Substitutions in a minibinder against a predicted redox protein

The target is a predicted redox protein from Pararhodospirillum photometricum, or possibly one domain of it.

Target sequence: MEEQNFTGSGAGWKALNFYGISELRKDGMMSDPNPVCDILDARGLTCPLPVLRARKKLQGLPVGAILDILATDPSSVADFRNFCRQTGDTLLESVQDAEGVWHHRVRKTG

Starting binder: GSSSSSAEEEMIKQVLEAAQDVINGDPEAYPISILRKLLRLLERVAKKNPGHKEVKATLPKMKKVLEEVEAKRS

The predicted pose of the binder on its target:
Amino acid sequence: MEEQNFTGSGAGWKALNFYGISELRKDGMMSDPNPVCDILDARGLTCPLPVLRARKKLQGLPVGAILDILATDPSSVADFRNFCRQTGDTLLESVQDAEGVWHHRVRKTG
Amino acid sequence: GSSSSSAEEEMIKQVLEAAQDVINGDPEAYPISILRKLLRLLERVAKKNPGHKEVKATLPKMKKVLEEVEAKRS
Repeated sequence: MEEQNFTGSGAGWKALNFYGISELRKDGMMSDPNPVCDILDARGLTCPLPVLRARKKLQGLPVGAILDILATDPSSVADFRNFCRQTGDTLLESVQDAEGVWHHRVRKTG
Repeated sequence: GSSSSSAEEEMIKQVLEAAQDVINGDPEAYPISILRKLLRLLERVAKKNPGHKEVKATLPKMKKVLEEVEAKRS
């Protein structure tokens, strides 16, 4: 009974779907085409610590994986832009939530 | 019991771990702008914590690493 009937591969990244919908949803359309693979909490850390923590985390993730980094230092916006440009990873978005926390979503592209 | 000063101690720990990762690993694998910012942060931590032995010991190592990377990049 390890393999479900039609739920598919049993892709074990349940945490990747906490934005809700994946691209392969059966019960609805995906609302976010870039599901997050992991979260890094870097709130309270000043630059360049969020980027350095993110680099270490990304090294453990497969190509194509998306890391969501939470940061409160506004300098992190420029840091992640420059980091991704130099490493070749993709900065999908940098958004600030209602609490003032930055969410940097980085895809490991190689 | 820990106290409210744990936030500063956590910052120092994070800075030292990041610096050690660079020094003990491959510094050329890091964007040079990030290395420069890390050095500046380590300098600020050292000024705020003048009695912290590990921070004082790590600062010259990080400076040497950055100088080596810069020399290769010119």

Every structure and effect described here comes from computational prediction, and none has been measured.

How would I32R with R73L change the binder's engagement with the target? Predicted engagement stays about the same. Binder Ile32, in helix 2, only grazes target Gln86, and arginine there makes no lasting contact. Position 73, in helix 3, has none with either side chain, so little is at stake. The starting binder remains the reference, the best design so far, on which each mutant is built.

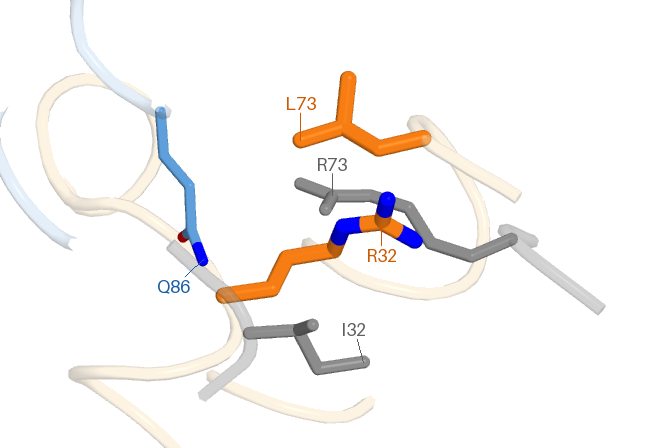
I32R and R73L are shown with target Gln86, with old side chains in gray, new ones in orange and target residues in blue. The close-ups each come from a single predicted structure, whose polar contacts are dashed; the text counts only contacts that most of the models share.

Is the combination of D21S, I32E and L41N neutral for binding? No, it is predicted to be highly detrimental. In binder helix 1, Ser21 cannot keep the salt bridge from Asp21 to target Lys56. In helix 2, Asn41 trades leucine's packing on target Pro48 and Leu49 for a hydrogen bond to the Cys47 backbone, while position 32 still just brushes Gln86. Both the lost charge pair and the lost nonpolar cover could contribute.

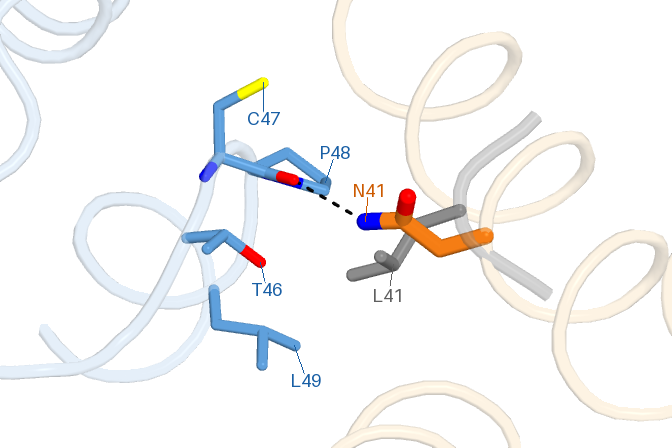
L41N is shown with target Thr46, Cys47, Pro48 and Leu49.

Should I expect Q14I with Y30L to boost binding? Yes, a boost is predicted, and this mutant becomes the reference. In helix 1, Gln14 lay against target Leu45 and hydrogen-bonded to Arg53, whereas Ile14 packs on Leu49 and Arg53. In the binder's loop, Leu30 gives up tyrosine's hydrogen bond to target Arg55 but keeps the packing on Leu52 and Arg55 and adds Phe83. Binder Glu28 also gains a backbone hydrogen bond to target Gln86. A better nonpolar fit seems to outweigh the lost hydrogen bonds, though neither substitution can be credited alone.

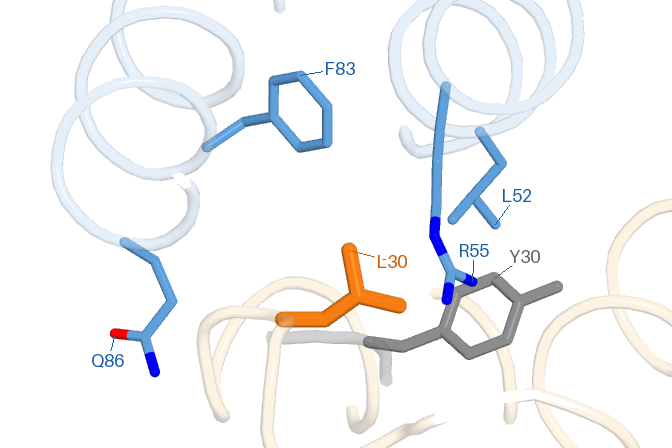
Y30L is shown with target Leu52, Arg55, Phe83 and Gln86.

Does V22T with L30D give better affinity than the reference has? No, predicted affinity is poorer. Thr22, in helix 1, hydrogen-bonds to target Arg55, which valine hardly reached, and Asp30 forms a salt bridge with the same arginine. However, position 30 loses target Leu52 and Phe83, and binder Leu41 loses a contact with target Thr46. The new polar bonds probably cannot repay the cost of placing a charge beside hydrophobic residues.

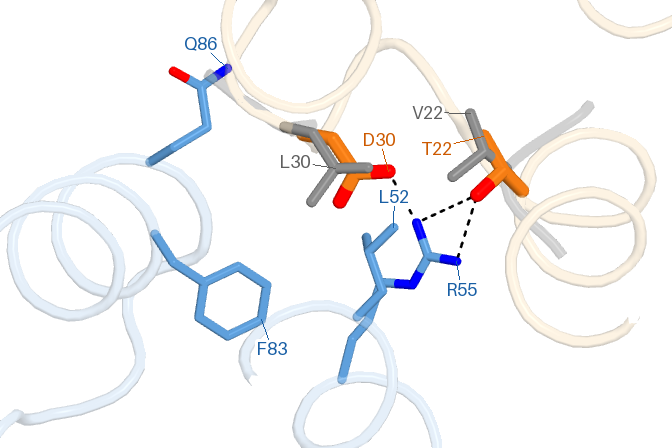
L30D and V22T are shown with target Leu52, Arg55, Phe83 and Gln86.

Is it true, as a colleague thinks, that the mutant with A29K and I34L binds more poorly than the reference? Yes, the prediction agrees. Loop position 29 skims target Gln86 and Thr87 as either residue. In helix 2, Leu34 keeps target Pro48 and Asp79 but exchanges Leu52 for Val51. The binder's Glu28 backbone bond and its Leu41 contact with target Thr46 both disappear, suggesting a small shift in how it sits.

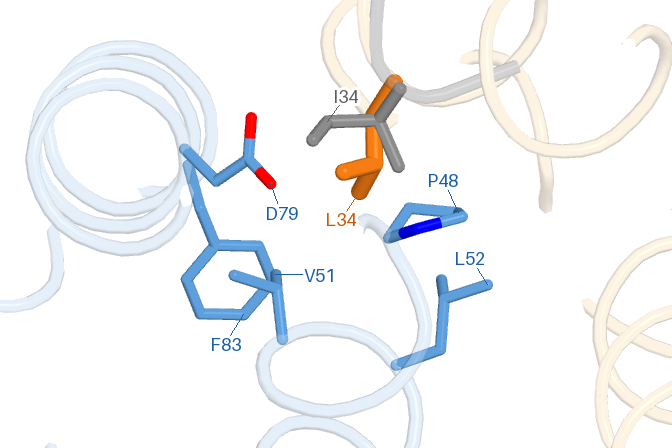
I34L is shown with target Pro48, Val51, Leu52, Asp79 and Phe83.

How would S3P, L38A and M62W together change engagement? They strengthen predicted engagement, and all are carried forward. Positions 3, near the amino terminus, and 62, in helix 3, have no stable target contact before or after. In helix 2, Ala38 largely gives up leucine's packing on target Leu52, and binder Ile34 moves from Leu52 to Val51. The smaller side chain may let the helix settle differently, but the contacts do not clearly explain the gain.

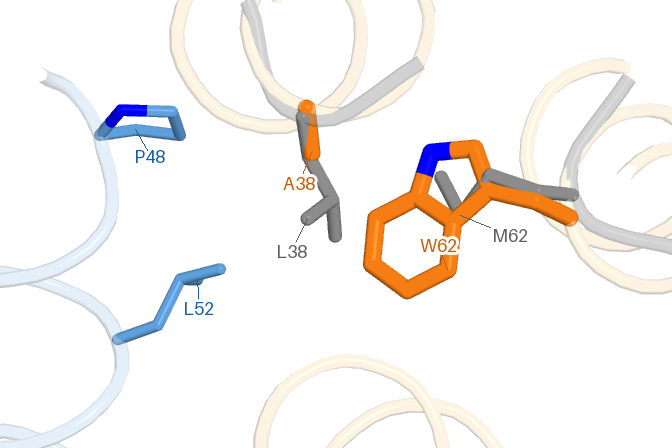
L38A and M62W are shown with target Pro48 and Leu52.

Is S2P with V15A a neutral change? No, it is predicted to be beneficial, and this mutant is the new reference. Position 2 stays clear of the target. In helix 1, Ala15 packs on target Leu49 as valine did, while binder Ile14 loses its contact with that leucine. Alanine favors helices more than valine does, which may help, though no new contact accounts for the improvement.

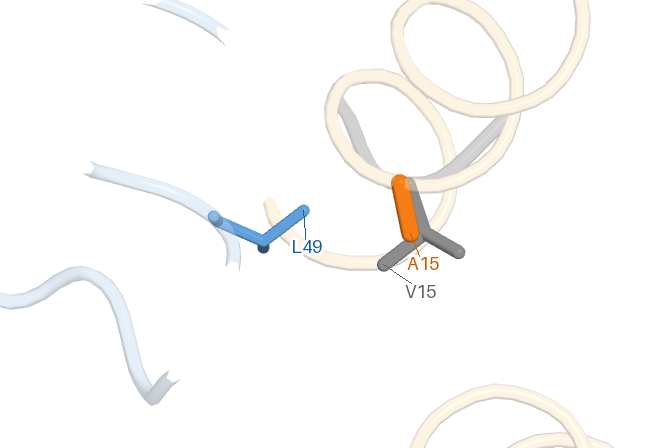
V15A is shown with target Leu49.

Should I expect A29V with V65A to boost binding? No, expect a decline in modelled binding. Val29 touches target Arg55, Gln86 and Thr87 only lightly, and position 65, in helix 3, makes no target contact either way. Binder Leu30 loses target Leu52, so a branched neighbor may be disturbing the loop.

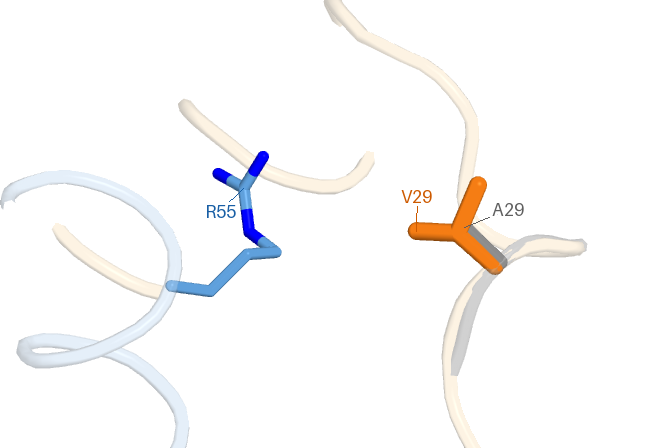
A29V is shown with target Arg55.

Does M11E with A29V give better affinity than the reference has? No, predicted affinity is far poorer. Binder Met11, in helix 1, packs on target Leu49, whereas Glu11 hydrogen-bonds to Thr46 instead. Val29 again makes only glancing contacts. Uncovering the hydrophobic Leu49 is a plausible cost, although the valine may share the blame.

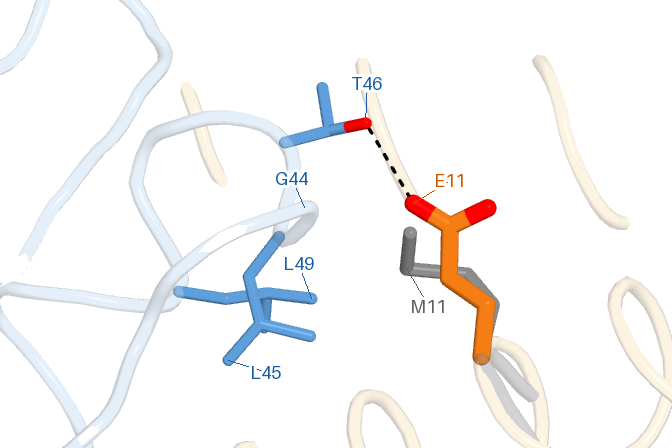
M11E is shown with target Gly44, Leu45, Thr46 and Leu49.

Is a colleague correct that Q20E, D26P and A29V together weaken binding? Yes, and the predicted drop is large. Position 20, in helix 1, has no lasting target contact as either residue. In the loop, Pro26 loses aspartate's faint touch on target Arg55, Val29 stays marginal, and Leu30 comes off target Leu52. Proline restricts the backbone and, together with valine, may reshape the loop.

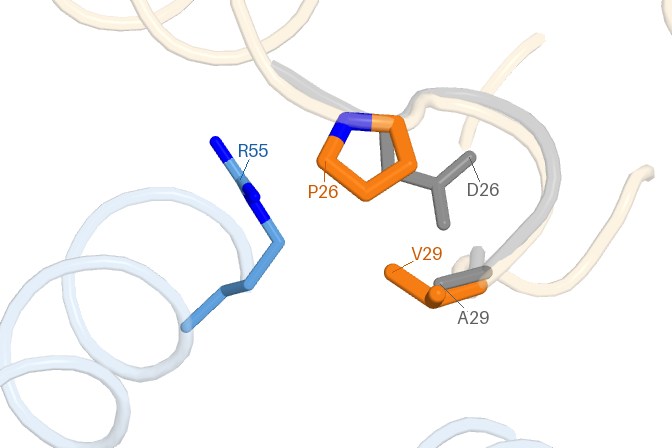
A29V and D26P are shown with target Arg55.

How would K13R, A29V and V65A change engagement? They weaken it in the prediction. Val29 now packs on target Arg55, but binder Leu30 again loses target Leu52. Neither position 13, in helix 1, nor position 65 engages the target. The outcome resembles that of A29V with V65A, so K13R appears to matter little.

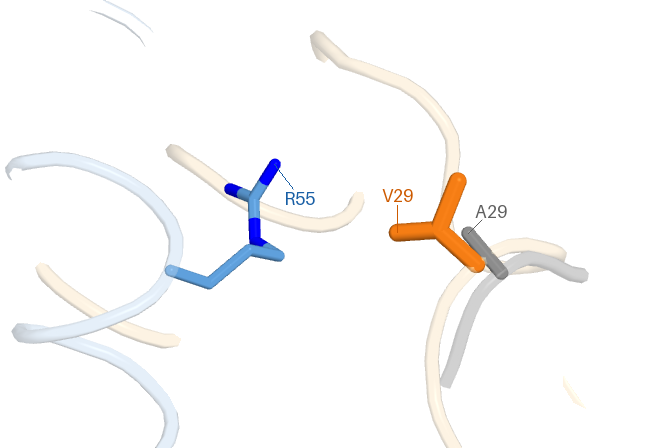
A29V is shown with target Arg55.

Is A18M with K37Y neutral for binding? No, it is predicted to be severely detrimental. In the reference, Ala18 of helix 1 sits against target Leu52, and Lys37 of helix 2 packs on target Pro48 and forms a salt bridge with Asp79. The mutant cannot be placed reliably on the target, so its contacts are unknown. Methionine might crowd Leu52, and tyrosine lacks the charge for the bridge.

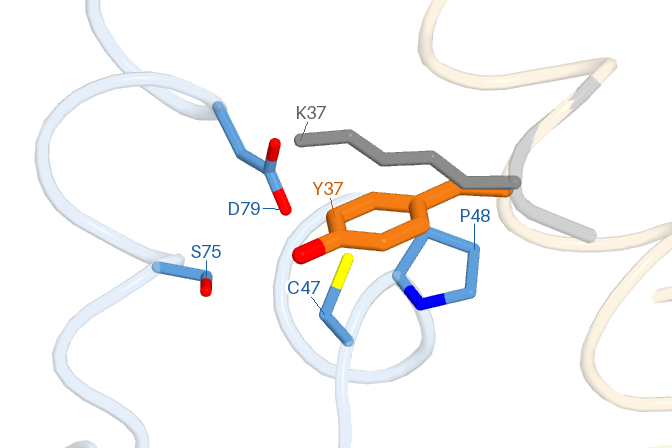
K37Y, laid onto the reference's pose, is shown with target Cys47, Pro48, Ser75 and Asp79.

Should I expect L30V with L41V to boost binding? No, a steep decline is predicted. Binder Leu30 packs on target Leu52, Arg55 and Phe83, and binder Leu41 on Pro48 and Leu49, but the valines make only faint contacts. Binder Ile34 regains target Leu52 without rescuing the mutant. Nonpolar character alone seems insufficient when the side chains fall short of their partners.

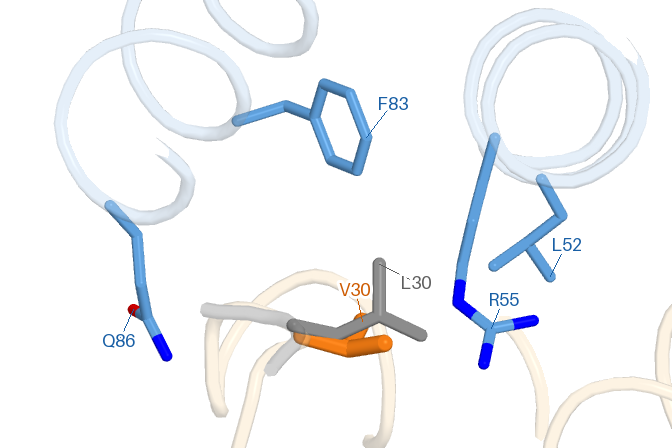
L30V is shown with target Leu52, Arg55, Phe83 and Gln86.

Does P31Y with S33G give better affinity than the reference has? No, computed affinity is much poorer. Loop residue Pro31 nestles against target Asn82, Phe83 and Gln86, of which tyrosine keeps only Asn82. Gly33, in helix 2, loses serine's light touch on Asn82. The Glu28 backbone bond goes, and Ile34 takes over from Leu30 on target Leu52. Removing proline and adding glycine probably loosens the turn into helix 2.

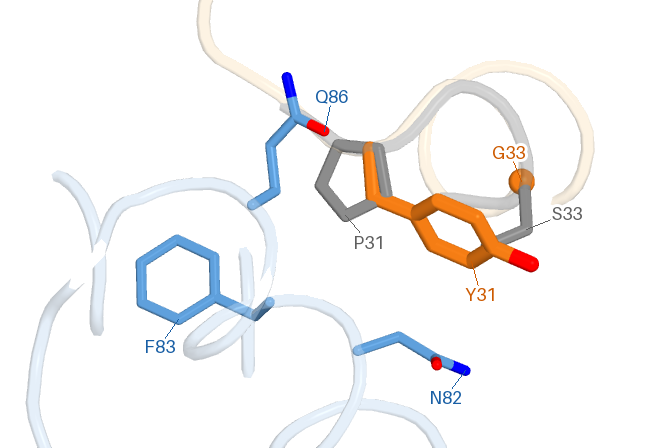
P31Y and S33G are shown with target Asn82, Phe83 and Gln86.

Is it true that the mutant with M11E, A29V and K48R binds more poorly than the reference? Yes, its predicted binding is weaker. Glu11 only brushes target Thr46 and Leu49, again losing methionine's packing, and Val29 stays peripheral. The drop is smaller than without K48R, which the contacts do not explain, since binder position 48, in helix 2, has no steady hold on the target.

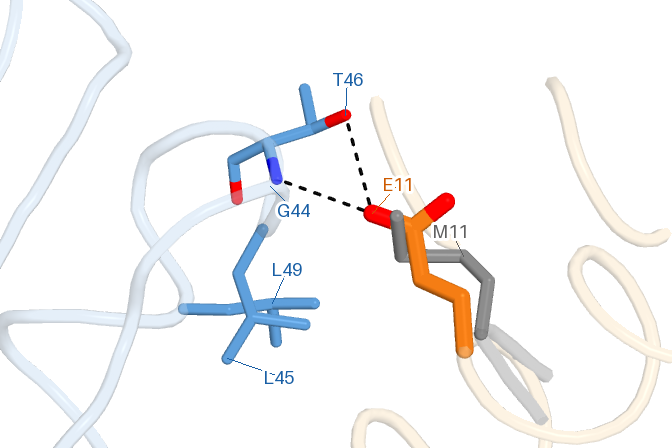
M11E is shown with target Gly44, Leu45, Thr46 and Leu49.

How would I23S, A29V and K56A change engagement? They greatly weaken predicted engagement. Binder positions 23 and 56, in helices 1 and 3, stay off the target, and Val29 packs on target Arg55 and Thr87. Binder Ile14 slips from target Leu45 to Leu49, Ala15 loses Leu49, and Leu30 loses Leu52. These scattered changes suggest a shifted helix 1, perhaps because Ile23 supports the binder's fold.

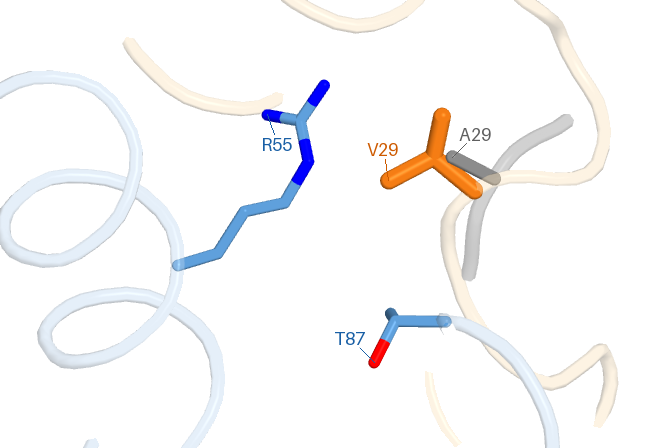
A29V is shown with target Arg55 and Thr87.

Is K37I with R44M a neutral change? No, it is predicted to be very harmful, and no trustworthy bound arrangement emerges. In the reference, Arg44 of helix 2 merely skirts target Thr46 and Cys47, while Lys37 pairs with target Asp79. Isoleucine, like tyrosine, cannot form that salt bridge. The shared loss points to Lys37, although neither mutant changes it alone.

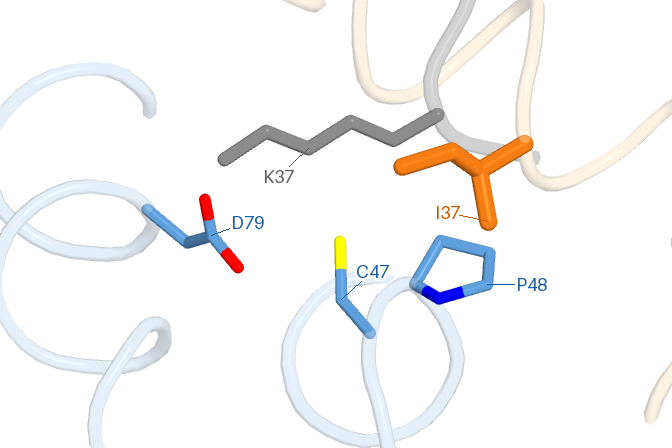
K37I is shown with target Cys47, Pro48 and Asp79.

Should I expect V22I with D26R to boost binding? No, the prediction is a decline. Ile22 adds target Leu52 to valine's packing on Arg55, but binder Leu30 loses Leu52, and Ile14 replaces Ala15 on target Leu49. Arg26, like aspartate, scarcely meets target Arg55, yet brings a like charge near it. Crowding or repulsion could be responsible.

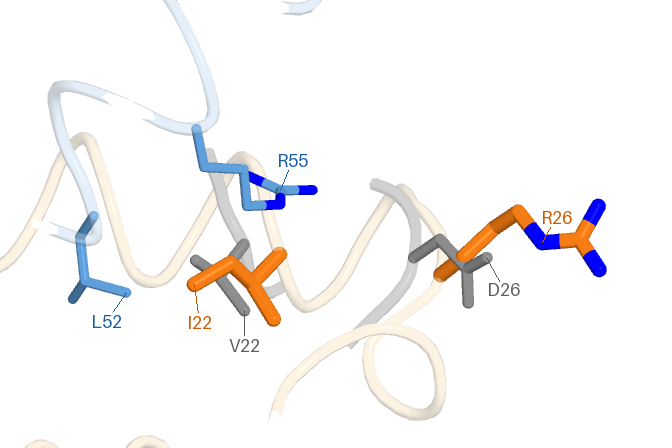
V22I and D26R are shown with target Leu52 and Arg55.

Do L30F, P31L and I34V give better affinity than the reference has? No, predicted affinity is far poorer. Phe30 and Leu31 both lose target Phe83, though Leu31 gains a backbone hydrogen bond to Gln86. Val34 keeps target Pro48 and picks up Leu52 but loses Val51 and Asp79. All remain nonpolar, so shape is the likely problem.

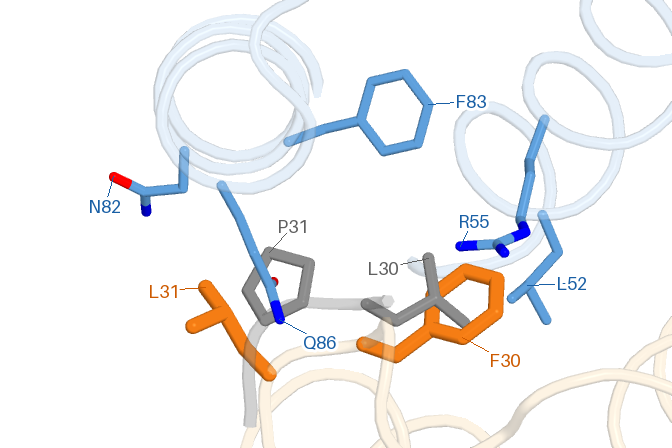
L30F and P31L are shown with target Leu52, Arg55, Asn82, Phe83 and Gln86.

The best design overall carries S2P, S3P, Q14I, V15A, Y30L, L38A and M62W. It is predicted to bind far better than the starting binder, with a confidently modelled interface.

Final binder: GPPSSSAEEEMIKIALEAAQDVINGDPEALPISILRKALRLLERVAKKNPGHKEVKATLPKWKKVLEEVEAKRS

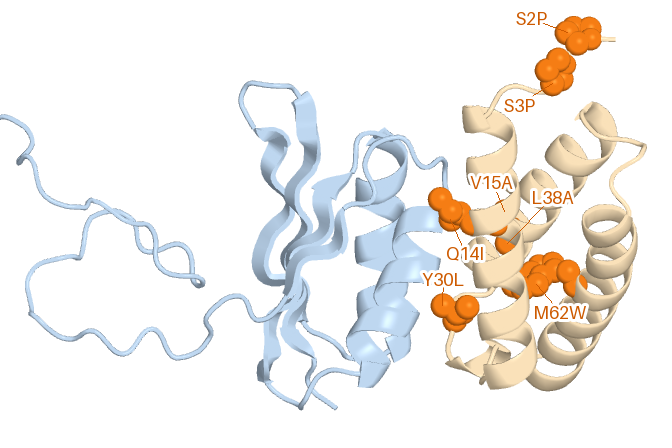
The whole final complex is shown with the target in pale blue, the binder in pale orange and side chains that differ from the start as orange spheres.

For this target, the predictions favor a closely fitted nonpolar surface flanked by salt bridges, though every substitution was judged in combination with others. On helix 1, they favor Met11 and a small Ala15 against target Leu49, Ile14 against Leu45, a small Ala18 against Leu52, and Val22 against Arg55. In the loop, they favor alanine at 29, Leu30 reaching target Leu52, Arg55 and Phe83, and Pro31 against Asn82, Phe83 and Gln86, with the Glu28 backbone bonded to Gln86. On helix 2, Ile34 and Leu41 cover target Pro48 and its neighbors, and alanine suffices at 38. The favored charges are binder Asp21 facing target Lys56 and binder Lys37 facing target Asp79.

The predictions argue against removing those charges, putting polar residues at binder positions 11, 30 or 41, shortening the leucines at 30 and 41, enlarging 18 or 29, or replacing Pro31. Extra contact with target Arg55 does not pay in any mutant where binder position 30 lets go of target Leu52.